Substitutions in a Minibinder Against a PqqD Family Protein

Target, a PqqD family protein from Neptunomonas (possibly one domain of it): MKHYQTAIKLDDFLVAEFDYSVILHHVFSDKVLLVSSSVLSALQKLEQNVLYSVDQLTSLLNDSSDGQVDAVIKTMISEGLLK

Starting minibinder, 93 residues: SATKEINKEFKDFQKEQEKKNPNGKKVPKPTTAKVEDDDGNEIEVTILPVPVEGMKAPKKMRKAGGEPLTEEEEKRLLKAMAAVLKVLKKLLN

The site centres on the target's strands. One binder strand pairs with the target backbone at Val32 and Leu34, and another at Val15 and Glu17. The binder's second helix lies across target Leu14, Ala16, Ile23 and His25. Every structure and binding effect here comes from computation, not measurement. Each step makes one substitution in the baseline, the best design so far.

Step 1. Q: Does G65N bring about stronger binding than the starting design has? A: No; predicted binding matches it. Gly65, in a binder loop, has no steady partner, and asparagine only brushes target Asp11. Binder Ala64 picks up contact with target Phe13, to no evident benefit.

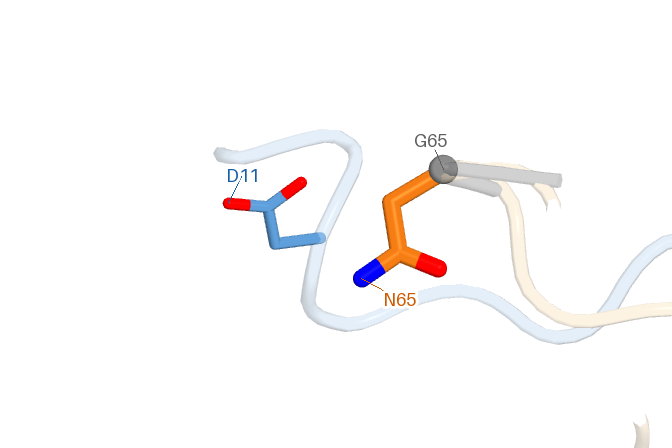
G65N beside target Asp11, with the old side chain gray, the new one orange and target residues blue. Here and below, any dashes link polar atoms that lie close in one sampled model; the description keeps to bonds found in a majority of the models.

Step 2. Q: Is the E73Q variant likely to gain or lose affinity? A: Likely neither; predicted affinity holds. Glutamate and glutamine both rest against target Leu14 from the binder's second helix, which suggests that this contact does not need the negative charge.

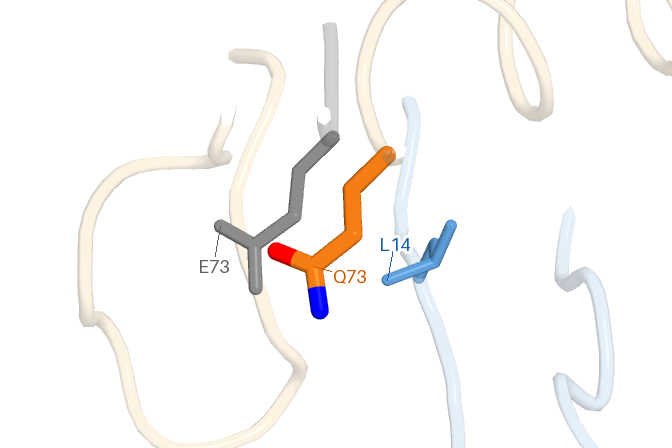
E73Q with target Leu14.

Step 3. Q: Does E73Y favour binding or disfavour it? A: Neither, the prediction suggests. Tyrosine keeps the contact with target Leu14 and reaches Val27 too, while binder Arg76 loses its hydrogen bond to target His25. The gain and loss may cancel, or both may matter little.

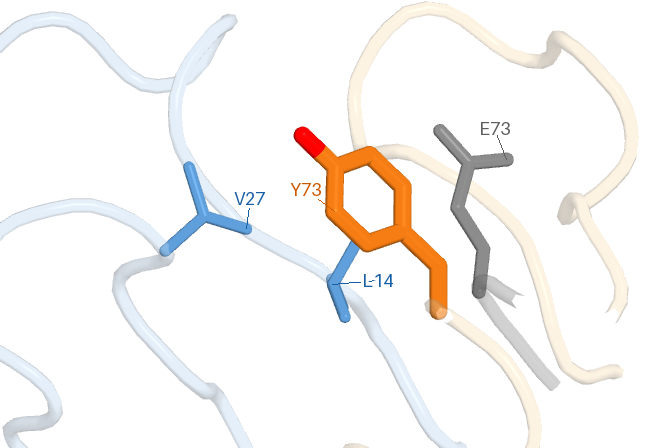
E73Y with target Leu14 and Val27.

Step 4. Q: Does M81L make binding stronger than the baseline's? A: No; computed binding is about level. Methionine in the binder's second helix sits against target Ala16 and Ile23. Leucine keeps both and adds target Phe18, though packing elsewhere lapses, including that of binder Val45 against target Val32. Either hydrophobic side chain seems to suit this nonpolar patch.

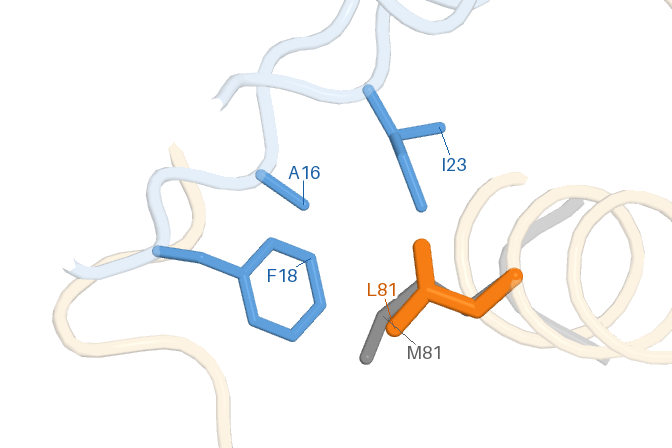
M81L with target Ala16, Phe18 and Ile23.

Step 5. Q: Should we expect A57M to gain or lose affinity? A: Neither; affinity is expected to hold. Alanine in this binder loop only grazes target Phe18, and methionine does no more. The extra length apparently finds no surface to bury.

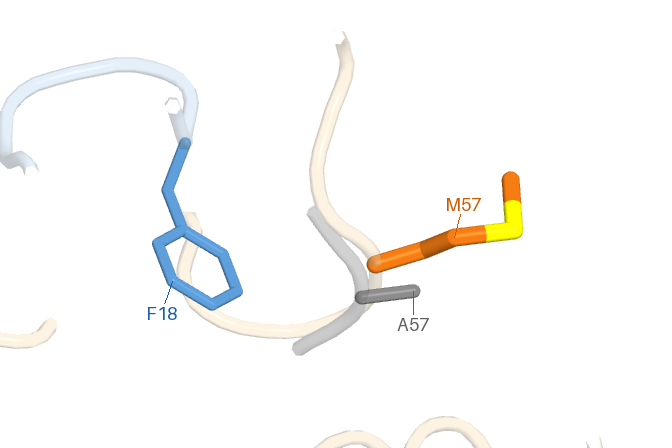
A57M with target Phe18.

Step 6. Q: Does R76K help binding or hinder it? A: Neither, as modelled. From the binder's second helix, Arg76 hydrogen-bonds to target His25 and the Val27 backbone, leans on Val27 and forms a salt bridge with Asp30. Lysine gives these up and merely skims target Leu14 and His25. The contacts do not explain why this costs so little.

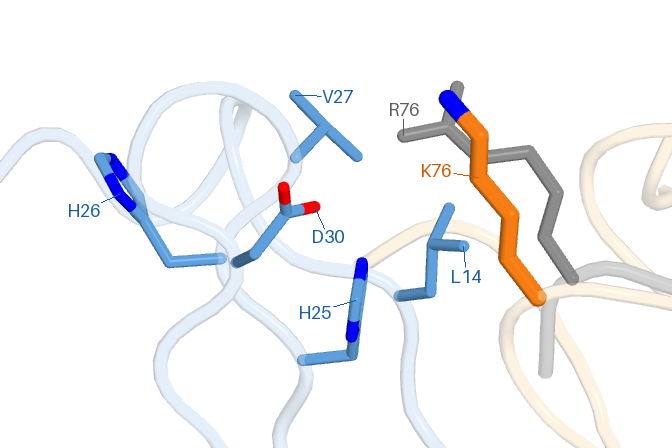
R76K with target Leu14, His25, His26, Val27 and Asp30.

Step 7. Q: Does A64N produce stronger binding than the baseline's? A: No; the two are predicted to bind alike. In this binder loop, asparagine keeps alanine's packing against target Leu10 and its backbone hydrogen bond with Phe13. The amide finds no new partner, and added packing elsewhere makes no clear difference.

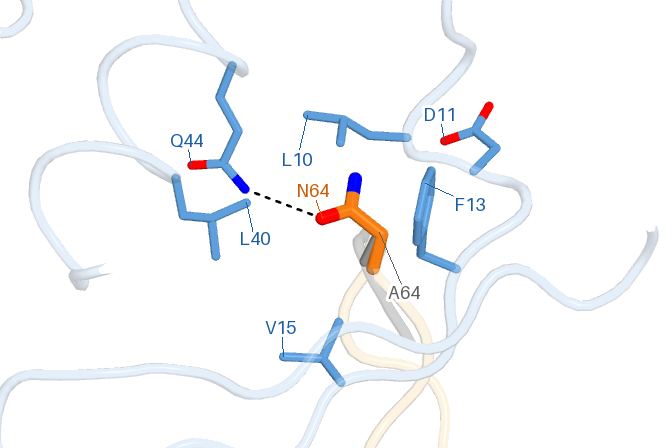
A64N with target Leu10, Asp11, Phe13, Val15, Leu40 and Gln44.

Step 8. Q: Is K63N likely to raise or lower affinity? A: Likely neither, by the computation. Lys63 ends a binder strand and lies only loosely against target Phe13, Leu14 and Val15. Asparagine is similarly loose beside the first two, so neither side chain appears to contribute much.

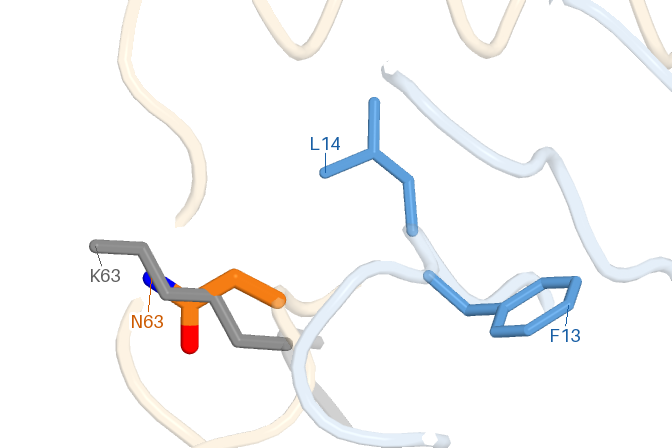
K63N with target Phe13 and Leu14.

Step 9. Q: Does A64G favour binding or disfavour it? A: It favours predicted binding, and joins the baseline. Glycine gives up alanine's contact with target Leu10 but keeps the backbone hydrogen bond with Phe13, so contacts alone do not explain the gain. Perhaps glycine lets the loop adopt a backbone shape less comfortable for alanine or asparagine.

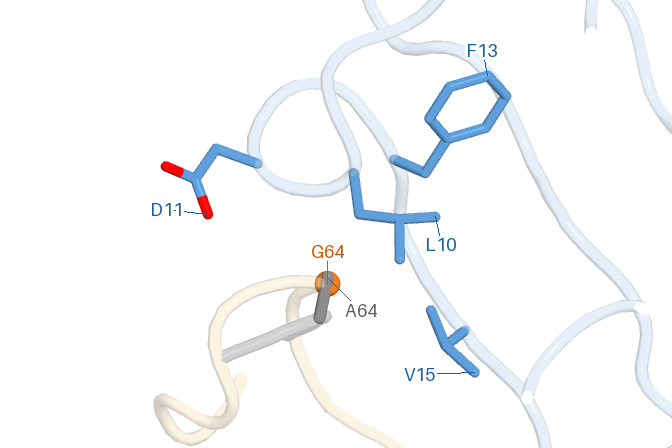
A64G with target Leu10, Asp11, Phe13 and Val15.

Step 10. Q: Does P28N bring about stronger binding than the baseline's? A: Yes, stronger binding is predicted, and the substitution is kept. Proline in this binder loop has no lasting target contact, whereas the asparagine backbone hydrogen-bonds to target Gln68. Nearby, binder Pro30 settles against target Ala71 and Thr75, although binder Ile43 and Glu44 lose contacts with target Val32. Proline lacks a backbone NH and restricts the chain, so its removal may be what helps.

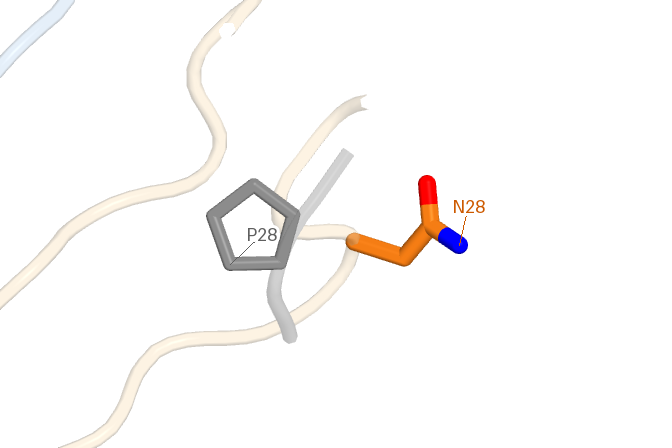
P28N, with the old binder overlaid on the new pose and no target residue near enough to draw.

Step 11. Q: Is the G65E variant likely to gain or lose affinity? A: Likely neither; modelled affinity holds. In the current baseline, the backbone of binder Gly65 hydrogen-bonds to target Asp11. Glutamate trades that bond for packing against Asp11 and brings like charges close. Any repulsion seems to be small or offset.

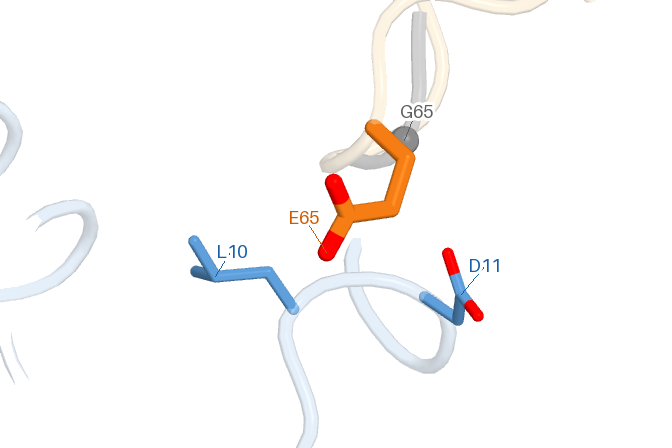
G65E with target Leu10 and Asp11.

Step 12. Q: Does L48F work for binding or against it? A: For it, in the prediction, and it enters the baseline. Binder Leu48, just past a strand, touches target Val35 and Thr75. Phenylalanine keeps these and the backbone hydrogen bond with target Leu34, and extends its packing to Leu33, Leu34, Val72 and Met76. The larger ring probably fills the space between the target's strand and helix more fully, outweighing some packing lost elsewhere.

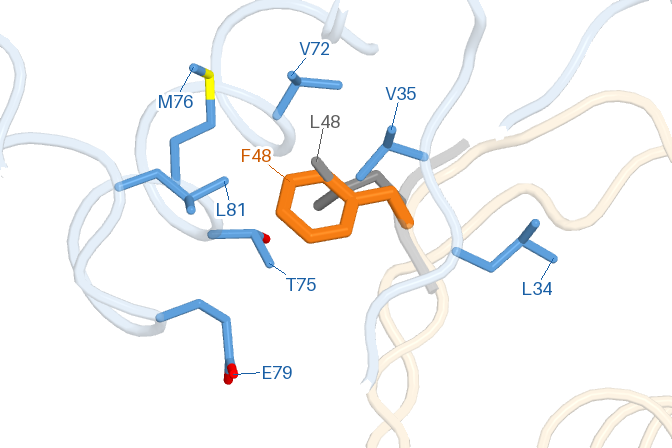
L48F with target Leu34, Val35, Val72, Thr75, Met76, Glu79 and Leu81.

Step 13. Q: Does G65L make binding stronger than the baseline's? A: No; predicted binding is much the same. Leucine lies against target Asp11 in place of glycine's backbone hydrogen bond. As with asparagine and glutamate, a side chain here reaches only that aspartate, which presumably offers little to grip.

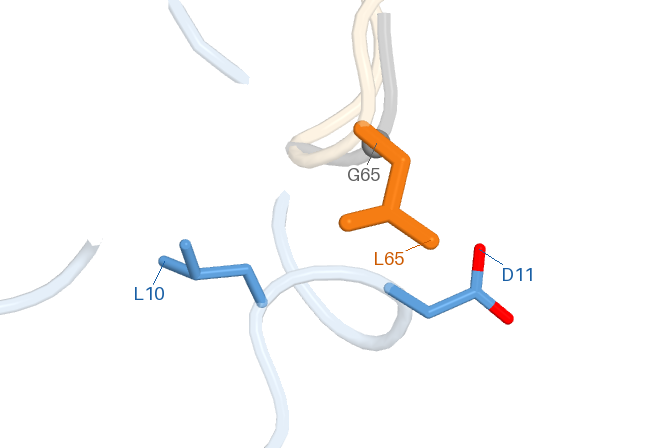
G65L with target Leu10 and Asp11.

Step 14. Q: Should L77A gain or lose affinity? A: Probably neither; computed affinity holds. Leucine in the binder's second helix covers target Leu14, Val15 and Ala16, while alanine scarcely reaches Leu14. Binder Met81 gains contact with target Phe18, which might compensate, but the tolerance is not clearly explained.

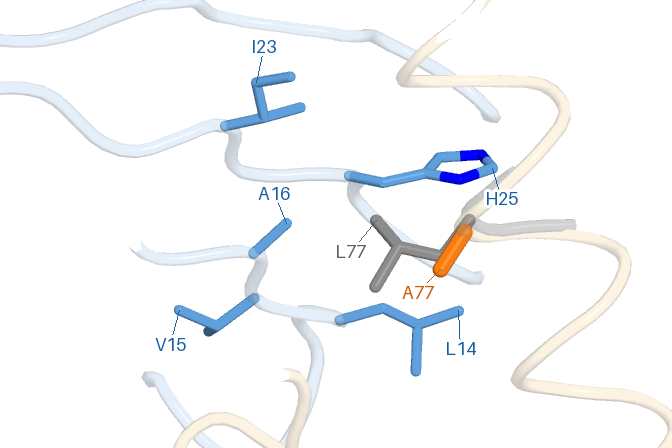
L77A with target Leu14, Val15, Ala16, Ile23 and His25.

Step 15. Q: Does L88M favour binding or disfavour it? A: Neither, it seems from the prediction. Further along the same binder helix, leucine and methionine each meet target Leu34. Their similar size and hydrophobicity plausibly make them interchangeable.

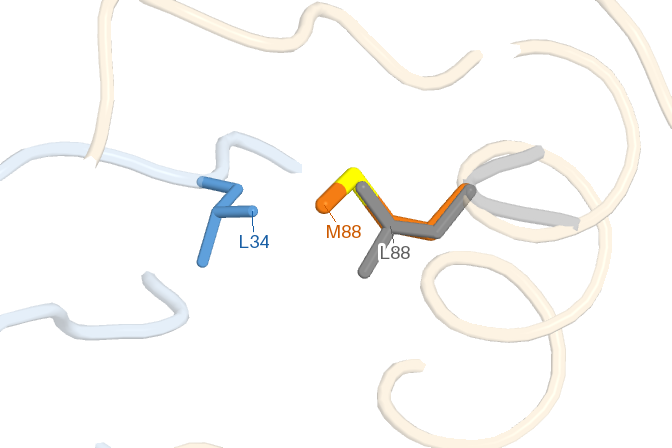
L88M with target Leu34.

Step 16. Q: Does N28I give stronger binding than the baseline's? A: No; modelled binding matches it. Binder Asn28 by now only brushes target Gln68, while isoleucine makes a backbone hydrogen bond to it. That such different side chains fare alike supports the idea that losing proline is what counts.

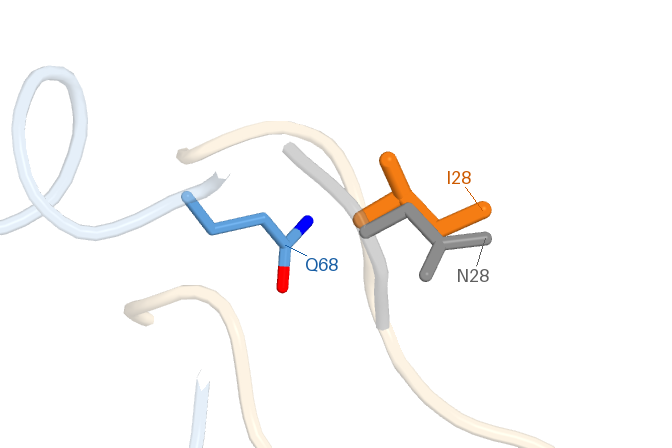
N28I with target Gln68.

Step 17. Q: Is R62K likely to raise or lower affinity? A: Likely neither; predicted affinity stays level. Lysine preserves the binder strand's backbone hydrogen bond with target Val15, but loses arginine's packing there and its salt bridge with target Glu17. Backbone pairing may matter more here than the side chain.

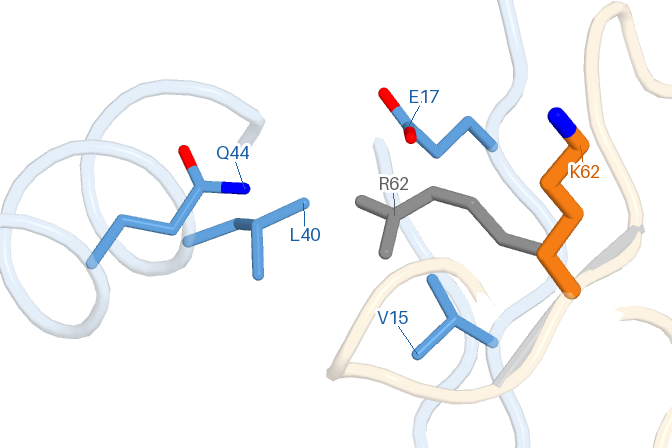
R62K with target Val15, Glu17, Leu40 and Gln44.

Step 18. Q: Does R76E help binding or hinder it? A: Neither, as computed. Like lysine, glutamate loses arginine's interactions with target His25, Val27 and Asp30, and only grazes Leu14 and His25. Since even charge reversal is tolerated, that polar network probably adds little, perhaps because water competes for the same groups.

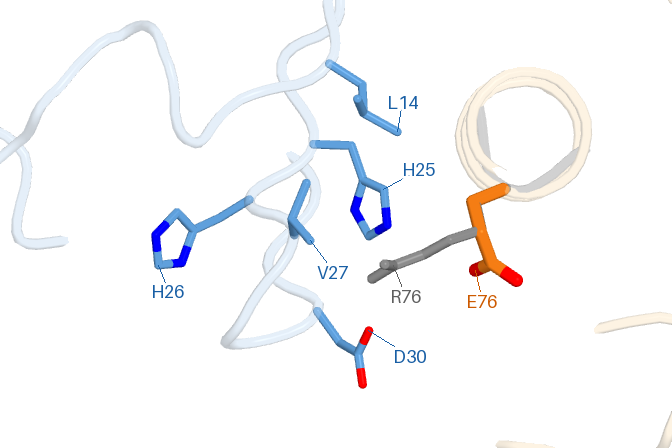
R76E with target Leu14, His25, His26, Val27 and Asp30.

The best design carries P28N, L48F and A64G, and is predicted to be far better than the start, with a confidently modelled interface: SATKEINKEFKDFQKEQEKKNPNGKKVNKPTTAKVEDDDGNEIEVTIFPVPVEGMKAPKKMRKGGGEPLTEEEEKRLLKAMAAVLKVLKKLLN

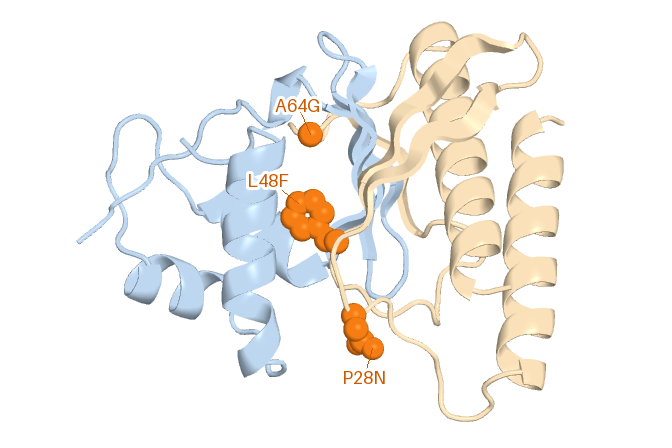
The final complex, with the target pale blue, the binder pale orange and side chains that differ from the start as orange spheres.

What, then, does this target want? The predictions favour a binder that pairs its backbone with exposed strand edges: binder Thr46 and Phe48 along target Val32 and Leu34, and binder Lys59, Lys60, Arg62 and Gly64 along target Glu17, Val15 and Phe13. Nonpolar side chains cover the surface between, with binder Met55, Met81, Val84 and Leu88 over target Ala16, Phe18, Ile23 and Leu34. Leucine and methionine serve about equally at binder positions 81 and 88, though much of this framework is never varied.

Within it, the predictions favour a large aromatic side chain at binder position 48, reaching target Val35, Val72, Thr75 and Met76. They also favour glycine at binder position 64 and a replacement for proline, such as asparagine or isoleucine, at 28, possibly because both loops benefit from backbone freedom.

They give no reason to add bulk at binder positions 57, 65 or 73. Avoid, too, judging a residue by how well connected it looks: the salt bridges of binder Arg62 and Arg76 and the packing of binder Leu77 can each be given up singly with little change in predicted binding.